A minibinder against a bacterial thioredoxin-dependent peroxiredoxin

The binder covered a mixed surface on this bacterial thioredoxin-dependent peroxiredoxin: a charged loop running into a helix, and beside it a pair of strands presenting aromatic side chains. The structures and binding effects described here were predicted, not measured, and may be mistaken.

Target sequence: MIQLGEKLPPLALKDQRDQEVKLADFIGKKLAIYFYPKDDTPGCTAQACSIQNGEKTLLKSGIAVIGVSADSTNSHKKFAQKYQLAFPLLSDPEKSVIQAFGVWGSKKFMGKTYDGIHRKSFLFDELGTLIHIIEKPDTKNHAEEIVKIFDNFQ

Starting binder, 94 residues: NEEDEDEDWVSRQLGKVFVRRRKKKGKILIEVYYYDEKDGDWGPPEFTFPSDASVDQIKKEIMKAIGIKDEKKRKNLKKAIIYVMNKPDEDVNQ

This is the structural model for those sequences.
Amino acid sequence: MIQLGEKLPPLALKDQRDQEVKLADFIGKKLAIYFYPKDDTPGCTAQACSIQNGEKTLLKSGIAVIGVSADSTNSHKKFAQKYQLAFPLLSDPEKSVIQAFGVWGSKKFMGKTYDGIHRKSFLFDELGTLIHIIEKPDTKNHAEEIVKIFDNFQ
Amino acid sequence: NEEDEDEDWVSRQLGKVFVRRRKKKGKILIEVYYYDEKDGDWGPPEFTFPSDASVDQIKKEIMKAIGIKDEKKRKNLKKAIIYVMNKPDEDVNQ
């Protein structure tokens, strides 16, 4: 699992427009990377819509946000079109970034164990240093949550 | 294309239970999620059934595997499974 004080890994993924996004390209900005289990599910939709609805506040605070899941770029395209999501959704079907951030692991649902993505958000300062991990994101108010946390590190 | 399976999906949410049906290589895939404000969507990855599996077989297997004890959640899960199994693929027919 990536630890507080570590740097953005030199990783790249394609977004919903099939464009390569390098994590290192966000150095110079505050960055929140959030990991979510699956496109177009209730919790993931609430989280994505919170980020999109908070776009102006995030921009004013100098915060870029990207979402990551193991869904395909085509799935991300449909999800983004359905909910008019403008921020990047990164496709990690091989789970290289998901595993580097340590969010792939055992989960339980109604007594059944399976492997999946643990919903977490990673906040990086302008130097690409991990300063905070949100272990249990507030999906409905996620944009506000991110802004509030970055404000506390000023 | 196997990567585009999401195009054939149908979903239903009843309360905090969400069910999604997909098709993959002639098989029926059922995903069950439980929405929670803090923990997000929960569920096994998928249940897989032959294309000719009956709604009753699918319902029985999912209900047995998940083991929900809360009566409201049990009723909602059963209804959501029946719904997604009996609806045509919305994306194909729109």
């Amino acid at each position: 699992m990536i630890q507080l004080g570590e740097k953005l890994p030199p990783l790249a993924l394609k977004d919903q427009r099939d464009q390569e996004v390098k994590l290192a390209d966000f150095i110079g900005k505050k960055l929140a990377i959030y990991f979510y289990p699956k496109d177009d599910t209730p919790g993931c939709t609430a989280q994505a819509c919170s980020i999109q609805n908070g776009e102006k506040t995030l921009l004013k605070s100098g915060i870029a946000v990207i979402g990551v899941s193991a869904d395909s770029t085509n799935s991300h395209k449909k999800f983004a079109q359905k909910y008019q999501l403008a921020f990047p959704l990164l496709s990690d079907p091989e789970k290289s970034v998901i595993q580097a951030f340590g969010v792939w692991g055992s989960k339980k649902f109604m007594g059944k164990t399976y492997d999946g993505i643990h919903r977490k958000s990673f906040l990086f300062d302008e130097l690409g240093t991990l300063i905070h991990i949100i272990e249990k994101p507030d999906t409905k108010n996620h944009a506000e949550e991110i802004v509030k946390i970055f404000d506390n590190f000023q | 294309n196997e990567e585009d399976e999401d195009e054939d999906w149908v979903s239903r949410q009843l309360g905090k239970v969400f069910v999604r049906r997909r098709k993959k290589k002639g098989k029926i895939l059922i995903e069950v999620y439980y929405y929670d404000e803090k923990d997000g969507d929960w569920g096994p990855p998928e249940f897989t059934f032959p294309s000719d599996a009956s709604v009753d077989q699918i319902k029985k297997e999912i209900m047995k595997a998940i083991g929900i004890k809360d009566e409201k959640k049990r009723k909602n899960l059963k209804k959501a499974i029946i719904y997604v199994m009996n609806k045509p693929d919305e994306d194909v027919n729109q």

The starting binder laid its sheet across the target's T41, P42, F109 and Y114, with a loop against M110. Each round made substitutions in the working design, the best binder so far, and was judged against it.

1. The first round changed E to L at position 31, E to D at position 37 and I to V at position 66. Predicted binding was weaker. Binder E31 and E37 had formed salt bridges with target K38 and K140, while I66 had rested on target F109 and M110. The variant could not be placed reliably. Removing a charge and shortening two side chains may each have cost something, and the starting design stayed.

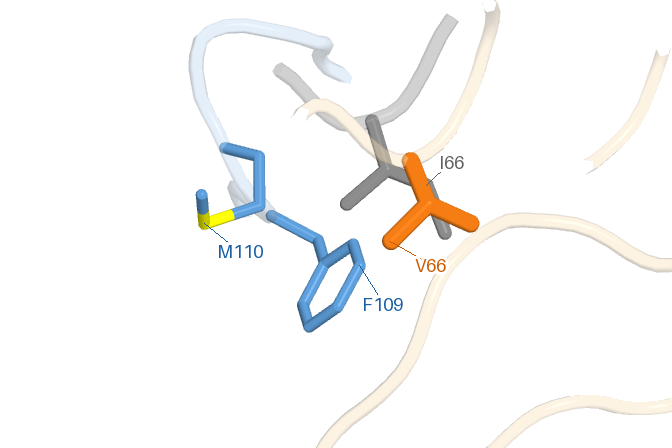
I to V at position 66 near target F109 and M110, with the old side chain gray, the new one orange and target residues blue. The close-ups each come from a single predicted structure, whose polar contacts are dashed; the text follows the consensus of the predictions, so the two can differ.

2. With Y to A at position 34, P to E at position 44 and K to R at position 73, predicted affinity increased. The binder shifted on the target. On its fourth strand, P44 had touched target F109, whereas E44 lay against P37 and Y114, paired with K107 and hydrogen bonded to Y114, including through the backbone. Unlike proline, glutamate offers both a charge and a backbone NH. Binder A34 still reached target F109, and R73 only grazed M110. Credit could not be divided, and all three entered the working design.

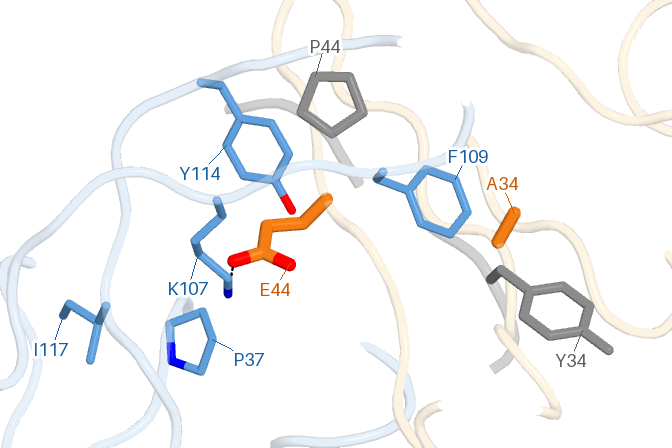
P to E at position 44 and Y to A at position 34, with the old binder laid onto the new pose near target K107, F109 and Y114.

3. A to S at position 65, in the binder's second helix, left predicted binding essentially unchanged. Both residues merely brushed target M110 and K112, so the added hydroxyl apparently had little to work with. Alanine stayed.

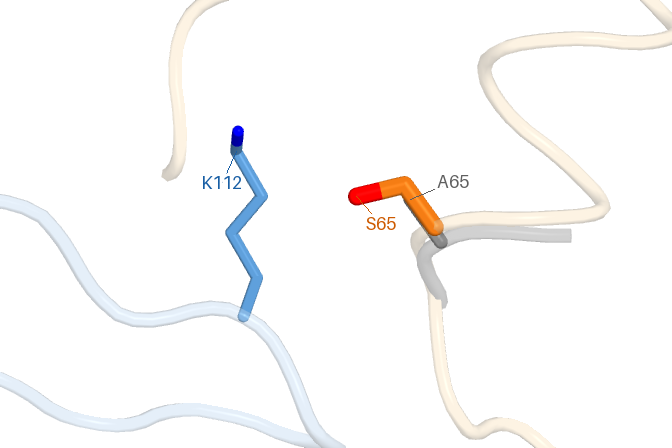
A to S at position 65 beside target K112.

4. Next came K to R at position 24, Y to Q at position 33 and P to A at position 45, a combination that outperformed the working design in silico. Binder position 24 had no lasting target contact either way. Q33 lay on target T41 as the tyrosine had, and A45 kept F109 while giving up K112 and Y114. Binder E44 exchanged target K107 for K38, losing P37 and a hydrogen bond to Y114, and binder Q13 settled on target P42. Replacing proline may have relaxed the strand, though that was not tested alone. All three were kept.

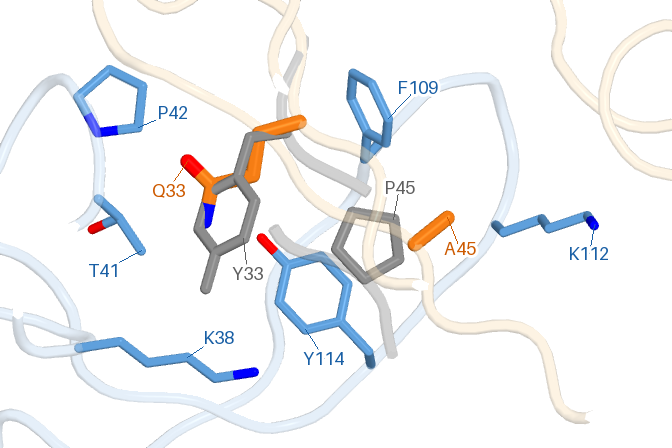
P to A at position 45 and Y to Q at position 33, with target T41, F109, K112 and Y114.

5. A single substitution, R to Y at position 20, made predicted binding much weaker. From the second strand, the arginine had hydrogen bonded to the backbone of target D39. The tyrosine leaned on target K38 instead, and binder E44 lost its salt bridge to that lysine. The ring may have disturbed the polar contacts around K38. It was discarded.

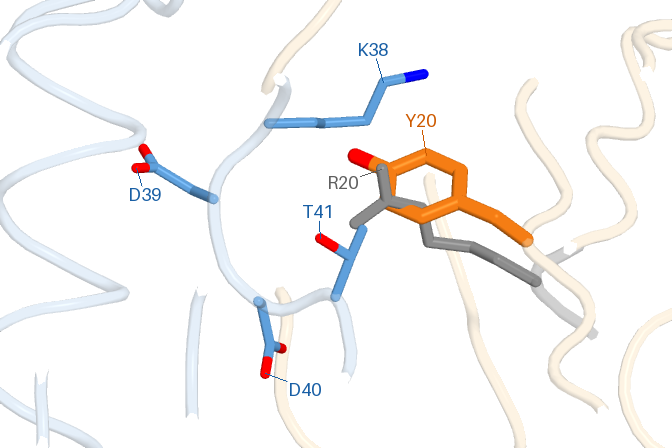
R to Y at position 20 beside target K38 and D39.

6. After Q to F at position 13, A to T at position 34 and E to L at position 44, predicted affinity decreased sharply. Binder F13 and T34 retained contact with target P42 and F109, respectively. L44 still touched target Y114 but could not pair with K38, which binder E46 took up. Binder W9 and I68 also left target D40 and M110. Lost charge or added bulk could have been responsible, and none was kept.

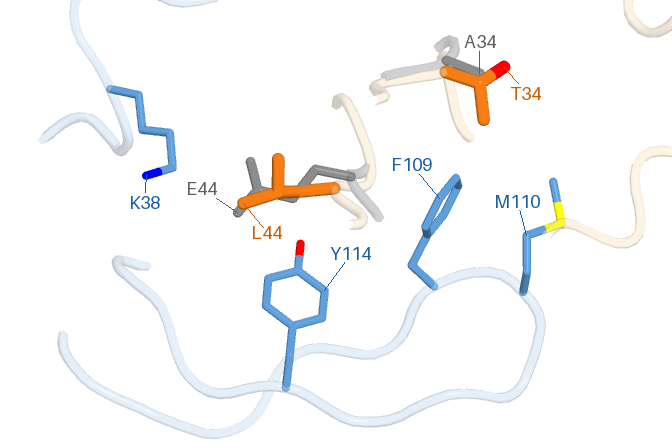
E to L at position 44 and A to T at position 34, with target K38, F109 and Y114.

7. The variant with F to V at position 18, D to E at position 41 and E to K at position 44 underperformed badly in silico. Binder F18 had covered target T41 and P42, while D41 and E44 had paired with target R119 and K38. No dependable pose emerged. A lysine facing K38 would be expected to repel it, but the smaller valine or longer acid could also have hurt. The set was dropped.

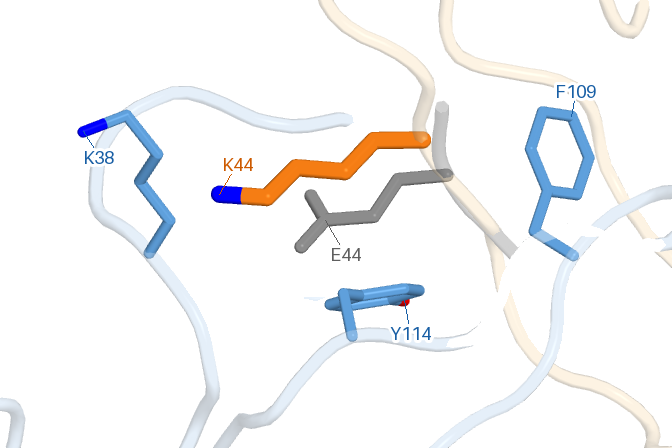
E to K at position 44, with target K38, F109 and Y114.

8. Changing E to M at position 7, A to E at position 34 and D to K at position 41 also gave far weaker predicted binding. Binder E7, in the first helix, had hydrogen bonded to target S72 and touched N74 and S75. The new complex was too uncertain to read. Plausibly, K41 opposed target R119 and E34 put a charge against the ring of F109. The working design stood.

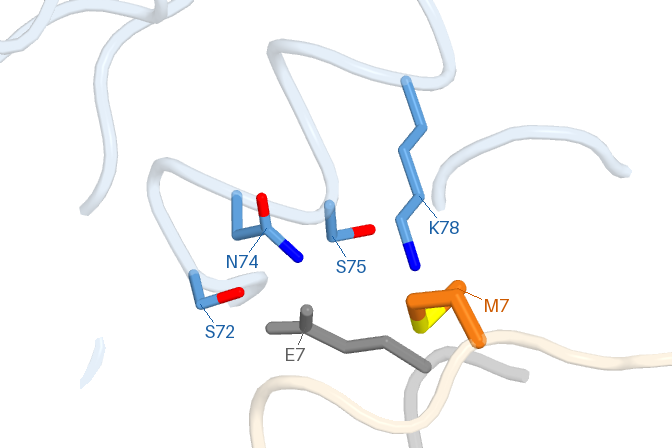
E to M at position 7 near target S72, N74 and S75.

9. This round combined E to W at position 44, A to K at position 45 and I to V at position 68, and predicted affinity stayed about level. The tryptophan spread over target P37, K38, K107, Y114 and G116 and made a backbone hydrogen bond to Y114, while binder E46 supplied a salt bridge to K38. Binder K45 and V68 still met target F109 and M110. Broad packing may have compensated for the missing glutamate, but with no net gain nothing was adopted.

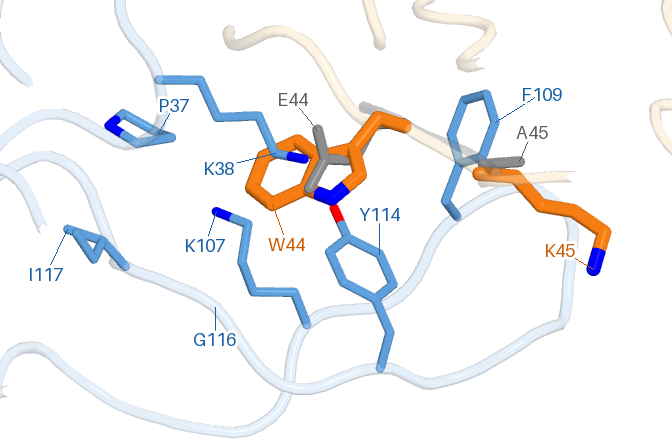
E to W at position 44 and A to K at position 45, with target P37, K38, F109 and Y114.

10. F to L at position 18, G to S at position 43 and I to M at position 66 together caused a large decrease in predicted affinity. Binder L18 held target P42 but no longer reached T41, while S43 and M66 both lay against target F109. Losing the phenyl ring's coverage was one possible cause, and crowding where glycine had been was another. The set was rejected.

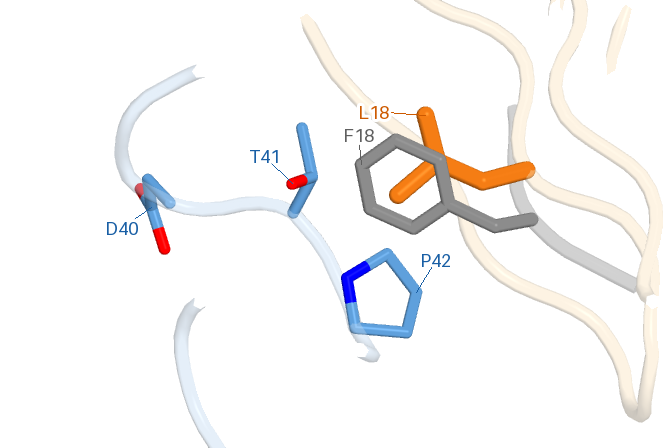
F to L at position 18 near target T41 and P42.

11. On its own, D to W at position 41 underperformed by a wide margin in silico. The aspartate on the binder's fourth strand had paired with target R119, and with tryptophan there was no trustworthy pose. Either the lost charge or the bulky ring could have explained this. Aspartate stayed.

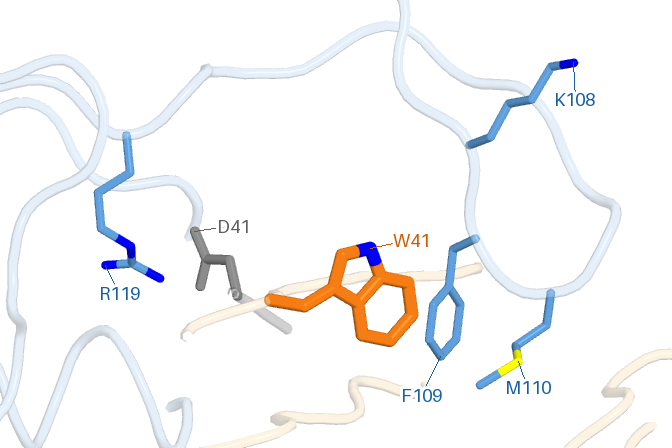
D to W at position 41, with target F109, M110 and R119.

12. With D to G at position 41, predicted binding was again much weaker. Glycine made no stable target contact, so the R119 salt bridge disappeared. Binder D39 also let go of its salt bridge to target K136, and binder I68 left target M110. Since both a large and a minimal replacement fared poorly, the aspartate itself seemed to matter, and it was retained.

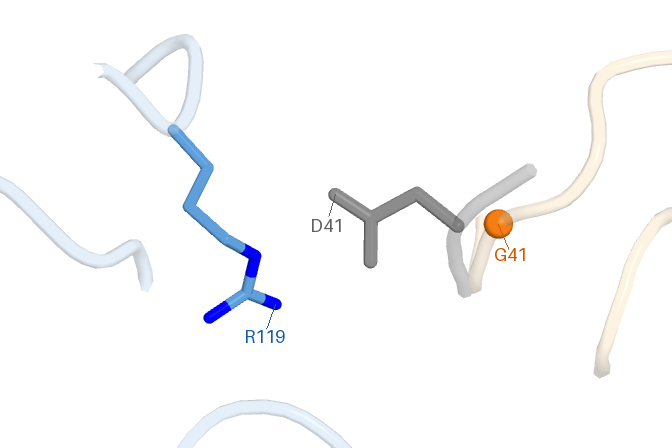
D to G at position 41 opposite target R119.

13. G to D at position 67, in a binder loop, increased predicted affinity. Both residues only skimmed target M110. Elsewhere, binder E46 gained a salt bridge to target K38 and binder W9 left target D40, but both shifts had also occurred in variants that did not improve. The contacts therefore did not explain the gain. D67 joined the working design.

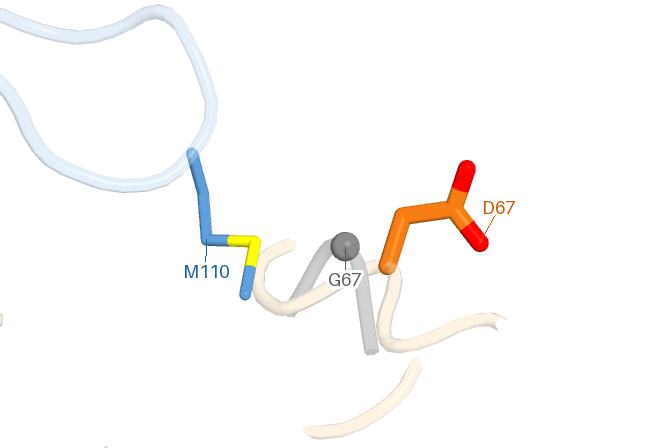
G to D at position 67 beside target M110.

14. Predicted binding became much weaker with F to N at position 18, E to L at position 44 and D to L at position 67. Binder N18 touched target P42 but not T41. L44 preserved the backbone hydrogen bond to target Y114, but lost the packing on Y114 and K38 and the K38 salt bridge. New contacts of binder L67 with target M110 and binder W42 with target G43 apparently did not make up for this. None was carried forward.

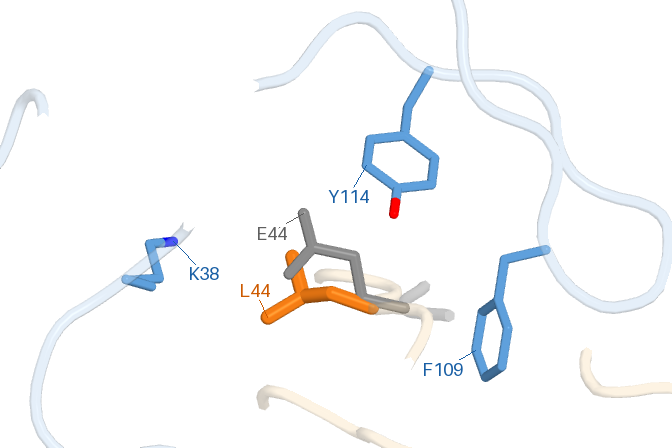
E to L at position 44, with target K38, F109 and Y114.

15. Q to N at position 33, D to F at position 39 and D to G at position 41 gave a variant that greatly underperformed in silico. Binder N33 stayed on target T41, and F39 kept a backbone hydrogen bond to target K136 without the salt bridge. The R119 pairing vanished, and binder E31 and E44 lost theirs with target K38. Glycine at 41 had been costly alone, so the other substitutions could not be judged. All were dropped.

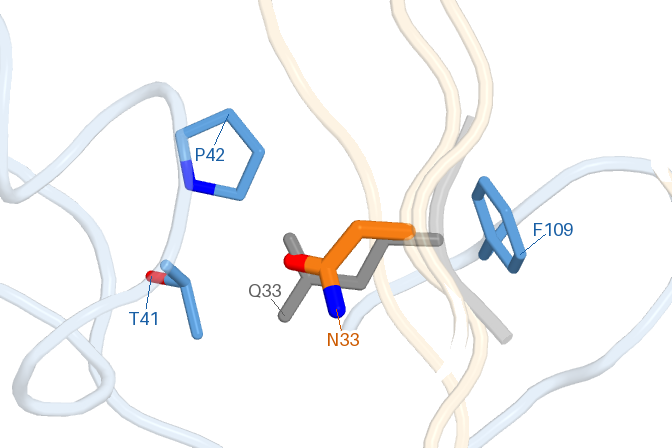
Q to N at position 33, with target T41, P42 and F109.

16. Predicted affinity barely moved after E to D at position 3, E to D at position 5 and I to V at position 58. These conservative changes lay in the binder's first two helices and had no persistent target contact before or after, which probably explained the indifference. The working design was unchanged.

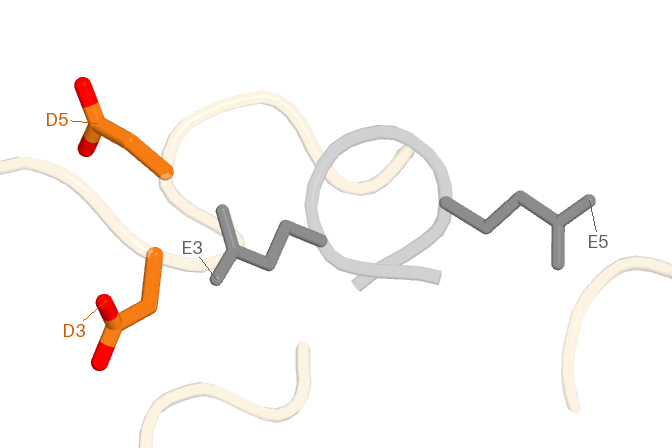
E to D at positions 3 and 5, with the old binder laid onto the new pose and no target residue close enough to draw.

17. With Q to F at position 33, E to P at position 44 and R to Y at position 73, predicted affinity decreased steeply. Binder Q33 had rested on target T41, E44 had engaged K38 and Y114, and R73 had lacked a regular partner. The variant had no well-defined pose. Proline would have removed both the charge and the backbone NH at 44, though its share of the loss was unknown. The set was not kept.

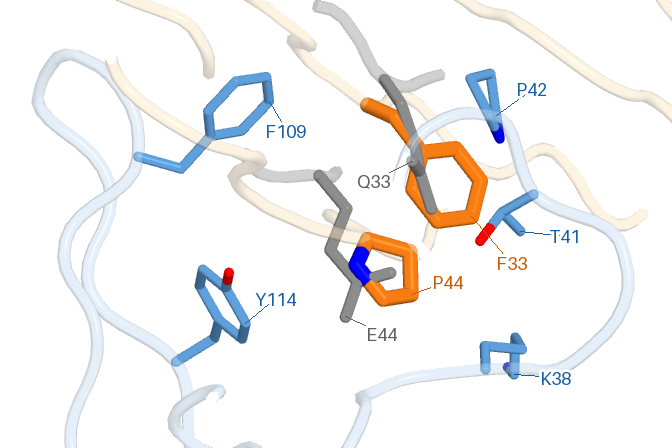
E to P at position 44 and Q to F at position 33, with target K38, T41 and Y114.

The best design came from round 13 and carried R24, Q33, A34, E44, A45, D67 and R73. Its predicted binding was far stronger than that of the starting binder, and its interface was modelled with confidence.

Final binder: NEEDEDEDWVSRQLGKVFVRRRKRKGKILIEVQAYDEKDGDWGEAEFTFPSDASVDQIKKEIMKAIDIKDEKRRKNLKKAIIYVMNKPDEDVNQ

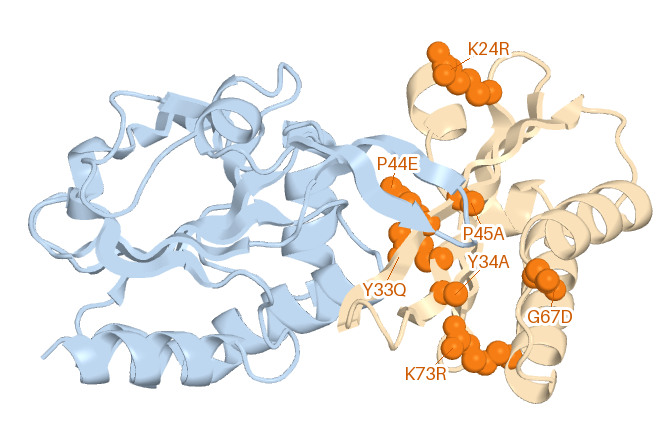
The final complex, with the target pale blue, the binder pale orange and side chains that differ from the start as orange spheres.

Overall, the predictions favored acidic binder side chains facing the target's basic ones. The clearest case was binder D41 against target R119. Binder E31, E44 and E46 surrounded target K38, while binder D39 and D8 paired with target K136 and K78. Position 44 also supplied packing and a backbone hydrogen bond to target Y114, and tryptophan was tolerated there in a variant where E46 paired with K38.

The favored packing placed binder F18 across target T41 and P42, supported by Q13, Q33 and W42. Small alanines at binder positions 34 and 45 met target F109, and binder I66 covered F109 and M110. Aspartate was preferred to glycine at 67, for no evident reason.

The predictions argued most directly against replacing binder D41 or putting tyrosine in place of R20, despite that arginine's proximity to target K38. Smaller residues at 18, and leucine, lysine or a return to proline at 44, also looked unfavorable, although they were only tested alongside other substitutions.